A nanobody against a Vibrio double-stranded beta-helix protein

Our target is a conserved Vibrio protein containing a double-stranded beta-helix domain: MKKMITPCITSLIISSGVYAASSKDLVKSTQSWNGTELPSINLQHPQVTIKEITIAPGERLPVHLHPVINAGILLEGKLRVYSEDRQKVLQLEAGTEHNNLIEMVNQYHYGVNNGSQPAKIVVFYISEKDGTVTKLKH

Our starting binder is a 115-residue nanobody: QVQLQESGGGLVQAGGSLRLSCAVSGILLRNFAIYWYRQAPGKQRELVAIIYTNGIISYADSAKGRFTISRDNTKNTVYLQMDNLKPEDTAVYYCNAGFIDLDYWGQGTQVTVSS

Structure prediction before any mutation:
């Protein structure tokens, strides 16, 4: 991030900043957000999928699971994620430090857009080539 | 097995109306957002309308005021009522249900609007 504001009167020259690469971890964990350990991965022909998902205001997504490790970043809006039994709840909010998750693997869950605006989340999946990344509960 | 089957297309004069249906089996309609797309020859497929699981509806600008999406959960069917049709509405119309990598498409139904 950078800003420049140029004063008008007896001005000092404000040097523009020098930009250098930087980084920070948004999340780093061996566990899904609910505390369950992530499974080992053994892929013969790995495939990465990055999906952008838009969820309408008030929309509840169907109960589903992912048989693969997946992680997401909420870009817009709010999203509440529940375990199937509702005993575990995670609230995501874009633009805050609570905008990300390492999702549950092989455990049923669902998301709700509990905001008044569309929610937009980008999710990364690591799977076998042509492997299923989502299973609906019925 | 999940199947989506469109029907209700045909030839209609400009200014006329058609009602498209998308019959869904193998999934419960109430659990999915359902999309209508259309594709004219030589053009990219474009979104026409969405009905979300909670009943919220969104239309493309080209459809607003002329098209109405609705659903009947007892028949597991989504409809697209198309009024005041114009020649530029000529296309194959497809219904789609998508959820992450689950992506189900119908075979399409032809709509032809003559001037």
């Amino acid at each position: 991030m950078k800003k420049m504001i140029t004063p008008c009167i007896t001005s000092l020259i404000i040097s523009s900043g020098v930009y250098a690469a930087s980084s920070k971890d948004l999340v780093k964990s061996t566990q899904s957000w609910n505390g369950t350990e992530l499974p080992s991965i053994n892929l013969q022909h790995p495939q990465v999928t990055i999906k952008e998902i838009t969820i309408a205001p008030g929309e509840r997504l169907p109960v589903h699971l992912h048989p693969v490790i997946n992680a997401g970043i909420l870009l817009e809006g709010k999203l509440r994620v529940y375990s199937e039994d509702r005993q575990k709840v995670l609230q995501l909010e874009a633009g805050t430090e609570h905008n990300n998750l390492i999702e549950m693997v092989n455990q049923y869950h669902y998301g709700v857009n509990n905001g008044s605006q569309p929610a937009k989340i980008v999710v990364f999946y690591i799977s076998e080539k042509d492997g299923t990344v989502t299973k609906l509960k019925h | 097995q999940v199947q989506l089957q469109e029907s209700g297309g045909g030839l209609v004069q400009a200014g006329g109306s058609l009602r498209l249906s998308c019959a869904v089996s193998g999934i419960l309609l109430r659990n999915f957002a359902i999309y209508w797309y259309r594709q004219a020859p030589g053009k990219q497929r474009e979104l026409v309308a969405i009905i979300y699981t909670n009943g919220i509806i969104s239309y493309a600008d080209s459809a607003k005021g002329r098209f109405t999406i609705s659903r009947d959960n007892t028949k597991n069917t989504v409809y697209l009522q198309m009024d005041n049709l114009k020649p530029e509405d000529t296309a194959v119309y497809y219904c789609n249900a998508g959820f992450i990598d689950l992506d189900y498409w119908g075979q399409g139904t032809q709509v032809t609007v003559s001037s």

The site combines the target's strand residues Lys51, Ile53, Thr54 and Tyr125 with loop residues from Ala56 to His66 and from Thr132 to His138. Numbering runs sequentially along each chain, without an antibody scheme. Every structure and binding effect here is computed rather than measured. Each trial is compared with the parent sequence, meaning the best design so far.

Trial 1. For the variant combining Thr53Tyr and Phe99Trp, the interface is predicted to be far weaker. In the parent, Thr53 of CDR2 meets the target's Glu59 and hydrogen-bonds to its Arg60 backbone, while Phe99 of CDR3 rests against target Leu61, Pro62, His64, Thr134 and Leu136. With both enlarged, no reliable binding mode emerges. We might suspect crowding, but this trial cannot separate the mutations.

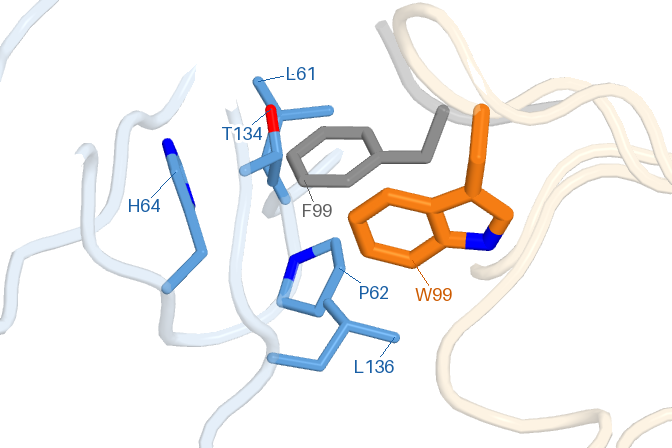
Phe99Trp laid onto the parent's pose near Leu61, Pro62, His64, Thr134 and Leu136, with the old side chain gray, the new one orange and target residues blue. Each close-up shows one of several predicted models, with close polar atoms joined by dashes; some don't hold up in repeat predictions, and the text doesn't count them.

Trial 2. Leu28Ile brings no real gain or loss in predicted binding. This CDR1 leucine has no lasting contact with the target, and isoleucine only grazes target His138. Elsewhere, binder Asn54 loses touch with target Gly58. Exchanging similar hydrophobic residues at the margin seems to matter little, and we keep the parent.

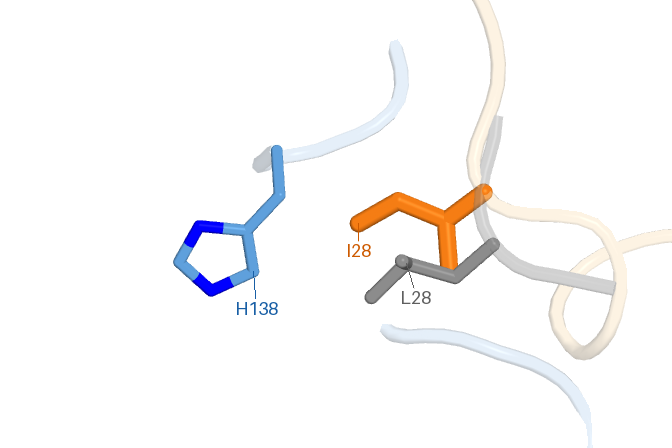
Leu28Ile, with target His138.

Trial 3. After Asp103Ser, the binder is expected to hold the target more tightly, and this becomes the parent sequence. Neither residue at this CDR3 position makes a stable target contact. Elsewhere, the backbone of binder Thr53 gains a hydrogen bond to target Glu59, and the contact between binder Asn54 and target Gly58 disappears. Removing a negative charge may help indirectly, but the contacts do not settle why.

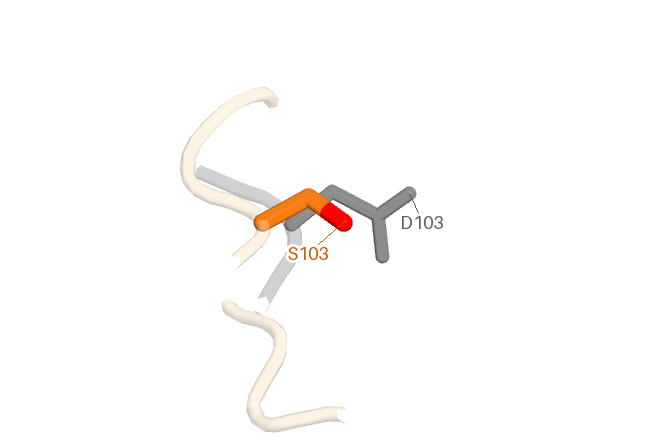
Asp103Ser, with no target residue near enough to draw.

Trial 4. Leu102Val sends predicted affinity sharply down. Leu102, in CDR3, lies against the target's Thr134 and Leu136, and with valine the complex cannot be modelled with confidence. Valine is also hydrophobic, but it is shorter and branches next to the backbone, so leucine's particular shape probably matters. Leucine stays.

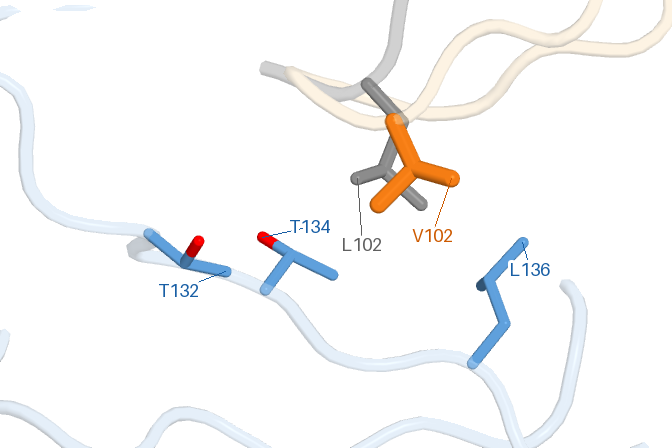
Leu102Val, with target Thr132, Thr134 and Leu136.

Trial 5. The Ile56Val variant's computed affinity increases, and we carry it forward. In CDR2, isoleucine touches the target's Ala56 and Pro57, whereas valine touches only Ala56. A smaller side chain may sit more comfortably against this loop, though the lost contact does not itself explain the gain.

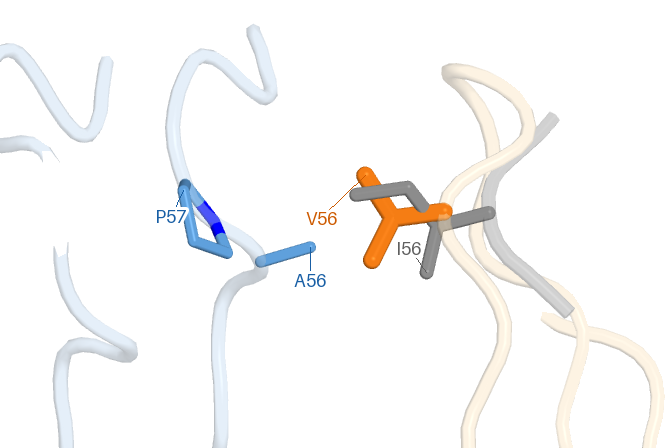
Ile56Val, with target Ala56 and Pro57.

Trial 6. Introduced into the parent, Gly98Gln severely impairs predicted binding, so we discard it. Neither residue holds a contact with the target, yet nearby binder Ile100 comes away from target Tyr125. Glycine allows backbone shapes and tight spaces that other residues do not, and CDR3 may depend on that to present its contacting side chains.

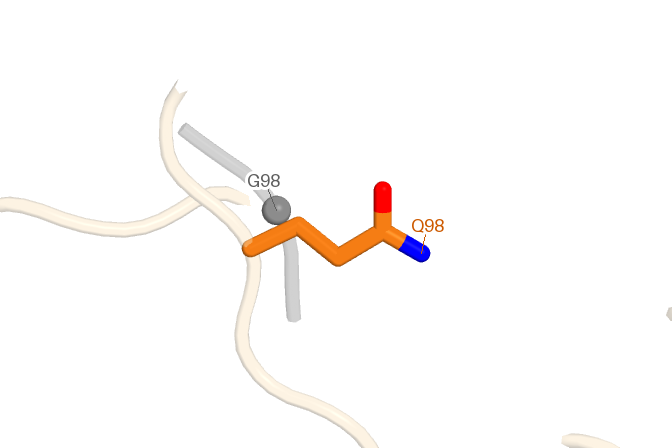
Gly98Gln, with no target residue near enough to draw.

Trial 7. With Tyr52Asp and Phe99Met together, the modelled interface is much poorer. The parent's Tyr52, in CDR2, lies across target Thr54, Ala56 and Glu59, and its Phe99 covers the patch around target Leu61 and Pro62. The variant finds no convincing placement. It removes both aromatic rings and may put a negative charge beside Glu59, so we cannot assign the loss to either mutation. Both are dropped.

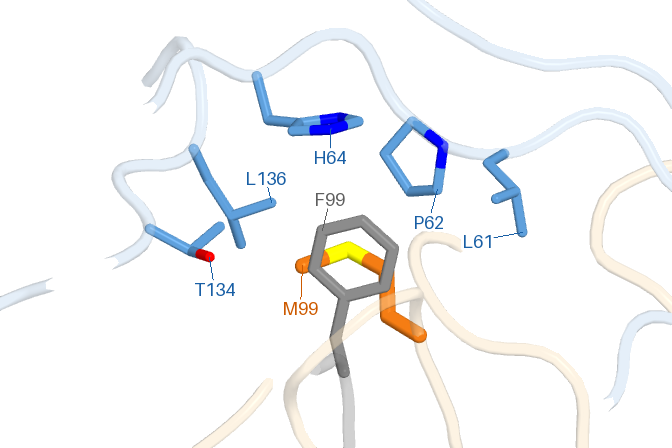
Phe99Met, with target Leu61, Pro62, His64, Thr134 and Leu136.

Trial 8. Tyr52Gln is one to drop, with far weaker predicted binding. Tyrosine's contacts with target Thr54, Ala56 and Glu59 give way to an uncertain complex. Because glutamine is neutral, charge repulsion cannot be the general explanation at this position. The likelier need is a broad, flat ring, which neither glutamine nor aspartate supplies.

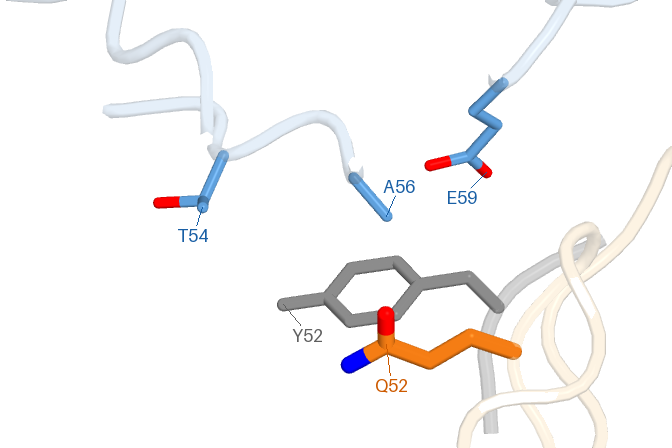
Tyr52Gln, with target Thr54, Ala56 and Glu59.

Trial 9. After Asp101Tyr, the binder is predicted to hold on far more loosely, and the parent stands. Asp101, in CDR3, nestles against target Val133 and hydrogen-bonds to its backbone and to Thr134. Tyrosine leaves us without a trustworthy pose. A compact carboxylate accepts hydrogen bonds at short reach, an arrangement that a bulky ring presumably cannot reproduce.

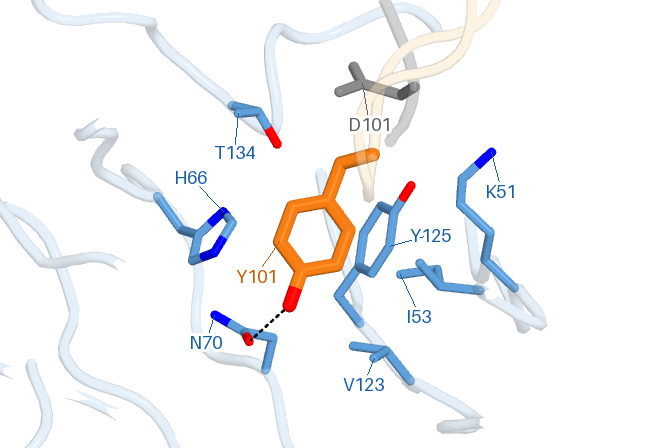
Asp101Tyr, with target residues including Lys51, Ile53, Tyr125 and Thr134.

Trial 10. Phe32Tyr with Ser58Thr moves predicted affinity up, and both enter the parent sequence. In CDR1, tyrosine leans on target Leu136 just as phenylalanine does. At binder position 58, in CDR2, neither serine nor threonine steadily engages the target. The pair adds a hydroxyl and a methyl group, but the contacts show neither why that helps nor which mutation is responsible.

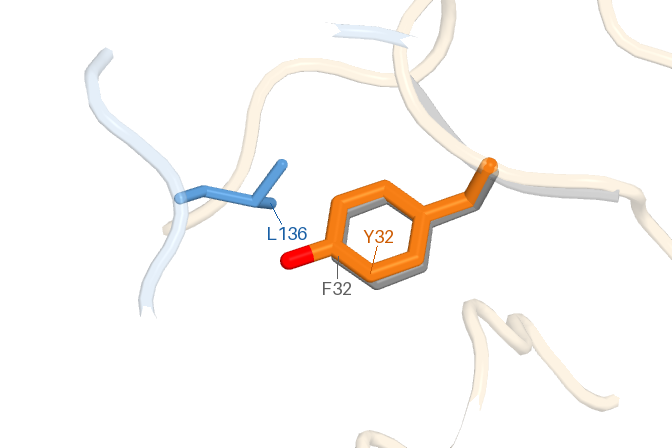
Phe32Tyr, with target Leu136.

Trial 11. With Thr53Tyr alone, computed affinity decreases greatly, so threonine remains. In this parent, Thr53 sits against target Glu59 and hydrogen-bonds to it through both backbone and side chain. The tyrosine variant has no dependable docked structure. Tyrosine also has a hydroxyl, but carries it much farther out, suggesting that this spot needs a short polar residue.

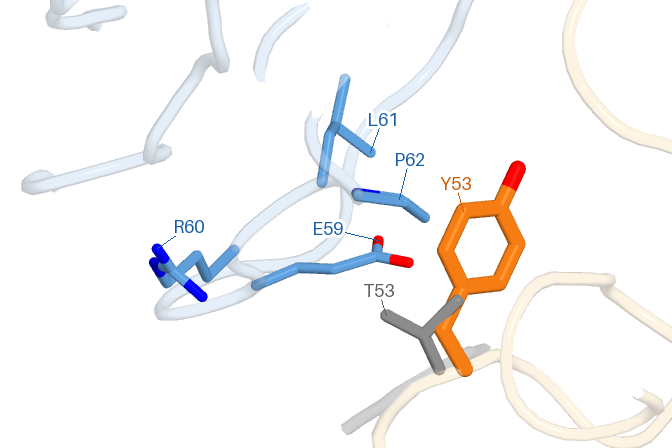
Thr53Tyr, with target Glu59, Arg60, Leu61 and Pro62.

Trial 12. Swapping in Phe99Val weakens predicted binding, and we leave it behind. Valine keeps target Pro62 and Leu136 but no longer reaches Leu61, His64 or Thr134. Its neighbours are affected too: binder Ile100 loses target Lys51 and Ile53, while binder Asp101 gains contact with target Tyr125 but loses its bond to the Val133 backbone. The phenyl ring seems both to fill this patch and to position the rest of CDR3.

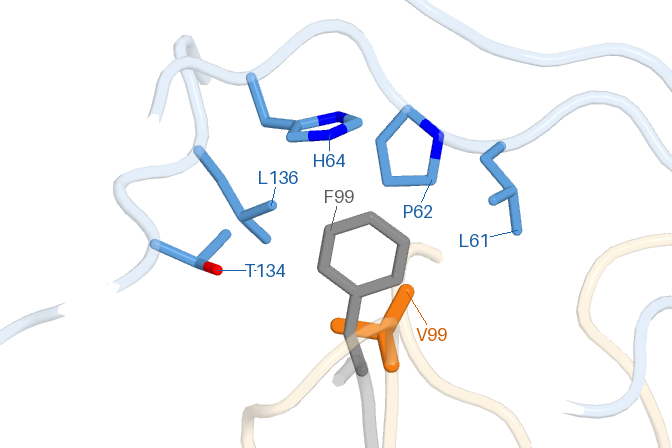
Phe99Val, with target Leu61, Pro62, His64, Thr134 and Leu136.

Trial 13. For Phe99Trp alone, the predicted interface is far weaker, and phenylalanine stays. Its snug seat between the target's Leu61 and Leu136 loops is replaced by no clear binding mode. Aromatic character is evidently not enough: tryptophan is probably too large, as valine is too small. We now see that each mutation from the first trial is damaging by itself, at least in this parent.

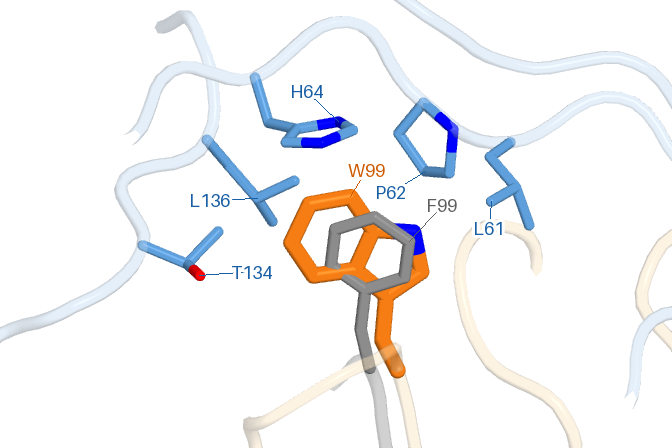
Phe99Trp, with target Leu61, Pro62, His64, Thr134 and Leu136.

Trial 14. Ile100Ala is another to set aside, with lower expected affinity. Ile100, in CDR3, presses against target Lys51, Ile53 and Tyr125, and its backbone hydrogen-bonds to Lys51. Alanine touches only target Thr134. Binder Asp101 picks up target Tyr125 but loses its bonds to the Val133 and Thr134 backbones, and binder Asn31 loses its bond to the target's His138 backbone. Isoleucine's hydrophobic bulk appears to anchor the loop on the strands.

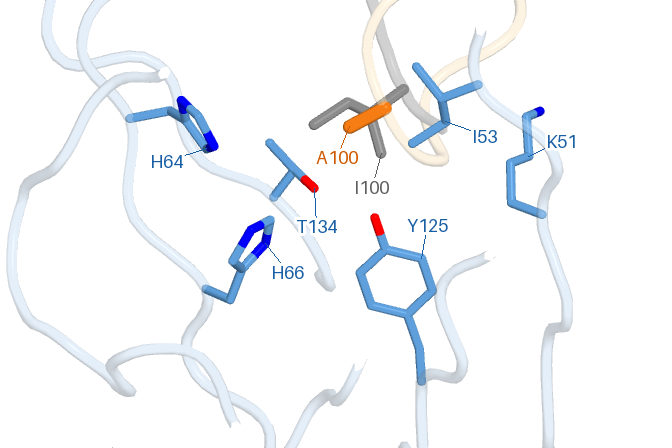
Ile100Ala, with target residues including Lys51, Ile53, Tyr125 and Thr134.

Trial 15. After Asp101Tyr in the updated parent, the modelled grip is again far looser, and we retain aspartate. Here it bonds to the backbones of target Val133 and Thr134 as well as the Thr134 side chain. Tyrosine again gives no credible pose, supporting the idea that these short hydrogen bonds matter in both backgrounds.

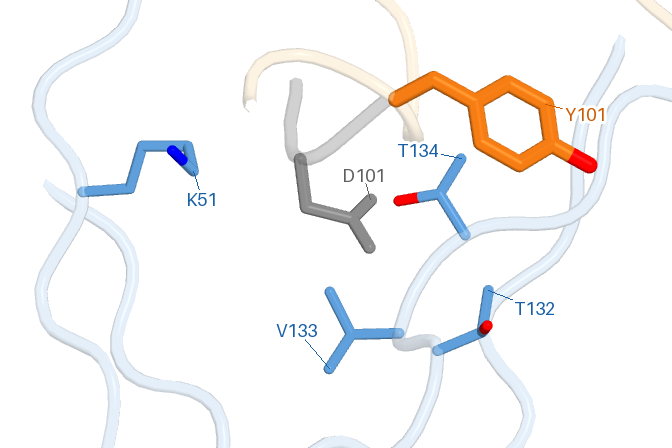
Asp101Tyr laid onto the parent's pose, with target Lys51, Thr132, Val133 and Thr134.

Trial 16. Leu102Tyr takes predicted affinity steeply down, leaving the parent unchanged. Leucine fits against target Thr134 and Leu136, whereas the tyrosine variant cannot be placed reliably. Since both a smaller and a larger replacement fare badly, the requirement seems to be a close match in shape.

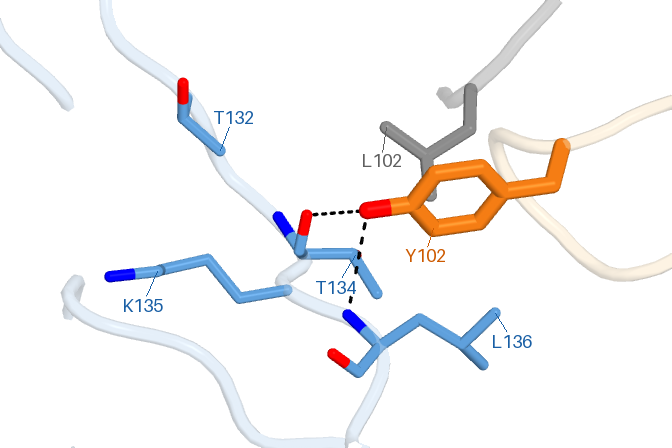
Leu102Tyr, with target Thr132, Thr134, Lys135 and Leu136.

The best design comes from trial 10 and carries Phe32Tyr, Ile56Val, Ser58Thr and Asp103Ser. It is predicted to bind far better than the starting nanobody, with a confidently modelled interface.

Here is its sequence: QVQLQESGGGLVQAGGSLRLSCAVSGILLRNYAIYWYRQAPGKQRELVAIIYTNGVITYADSAKGRFTISRDNTKNTVYLQMDNLKPEDTAVYYCNAGFIDLSYWGQGTQVTVSS

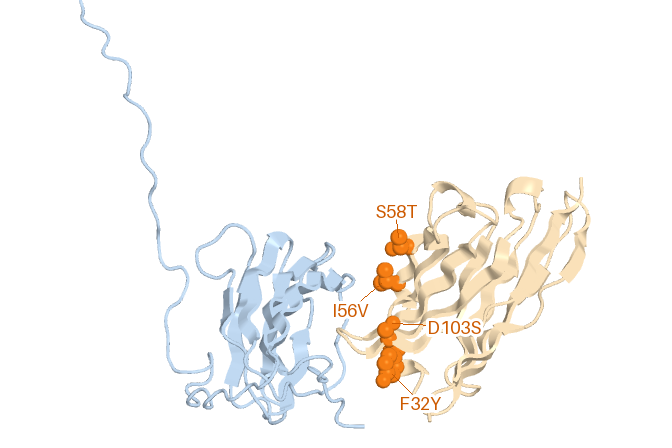
The final complex, with the target pale blue, the binder pale orange and side chains that differ from the start as orange spheres.

So what does this target want? The predictions favor a closely fitted CDR3: phenylalanine at 99 between the target's Leu61 and Leu136 loops, isoleucine at 100 on the strands, aspartate at 101 bonding to target Val133 and Thr134, and leucine at 102 against target Leu136. Glycine at 98 seems to support that arrangement. In CDR2, they favor tyrosine's ring at 52, a short polar threonine at 53 beside target Glu59, and a compact valine at 56, with Asn54 bonding to the target's Pro57 backbone. In CDR1, Tyr32 meets target Leu136, and Asn31 reaches target Pro62 and His138.

The predicted gains come from modest changes around this core, including serine at 103 and the pairing of Tyr32 with Thr58. Within the core, the predictions argue against larger aromatic residues at binder positions 53, 99, 101 and 102, against shrinking 99, 100 or 102, and against giving up the ring at 52 or the glycine at 98.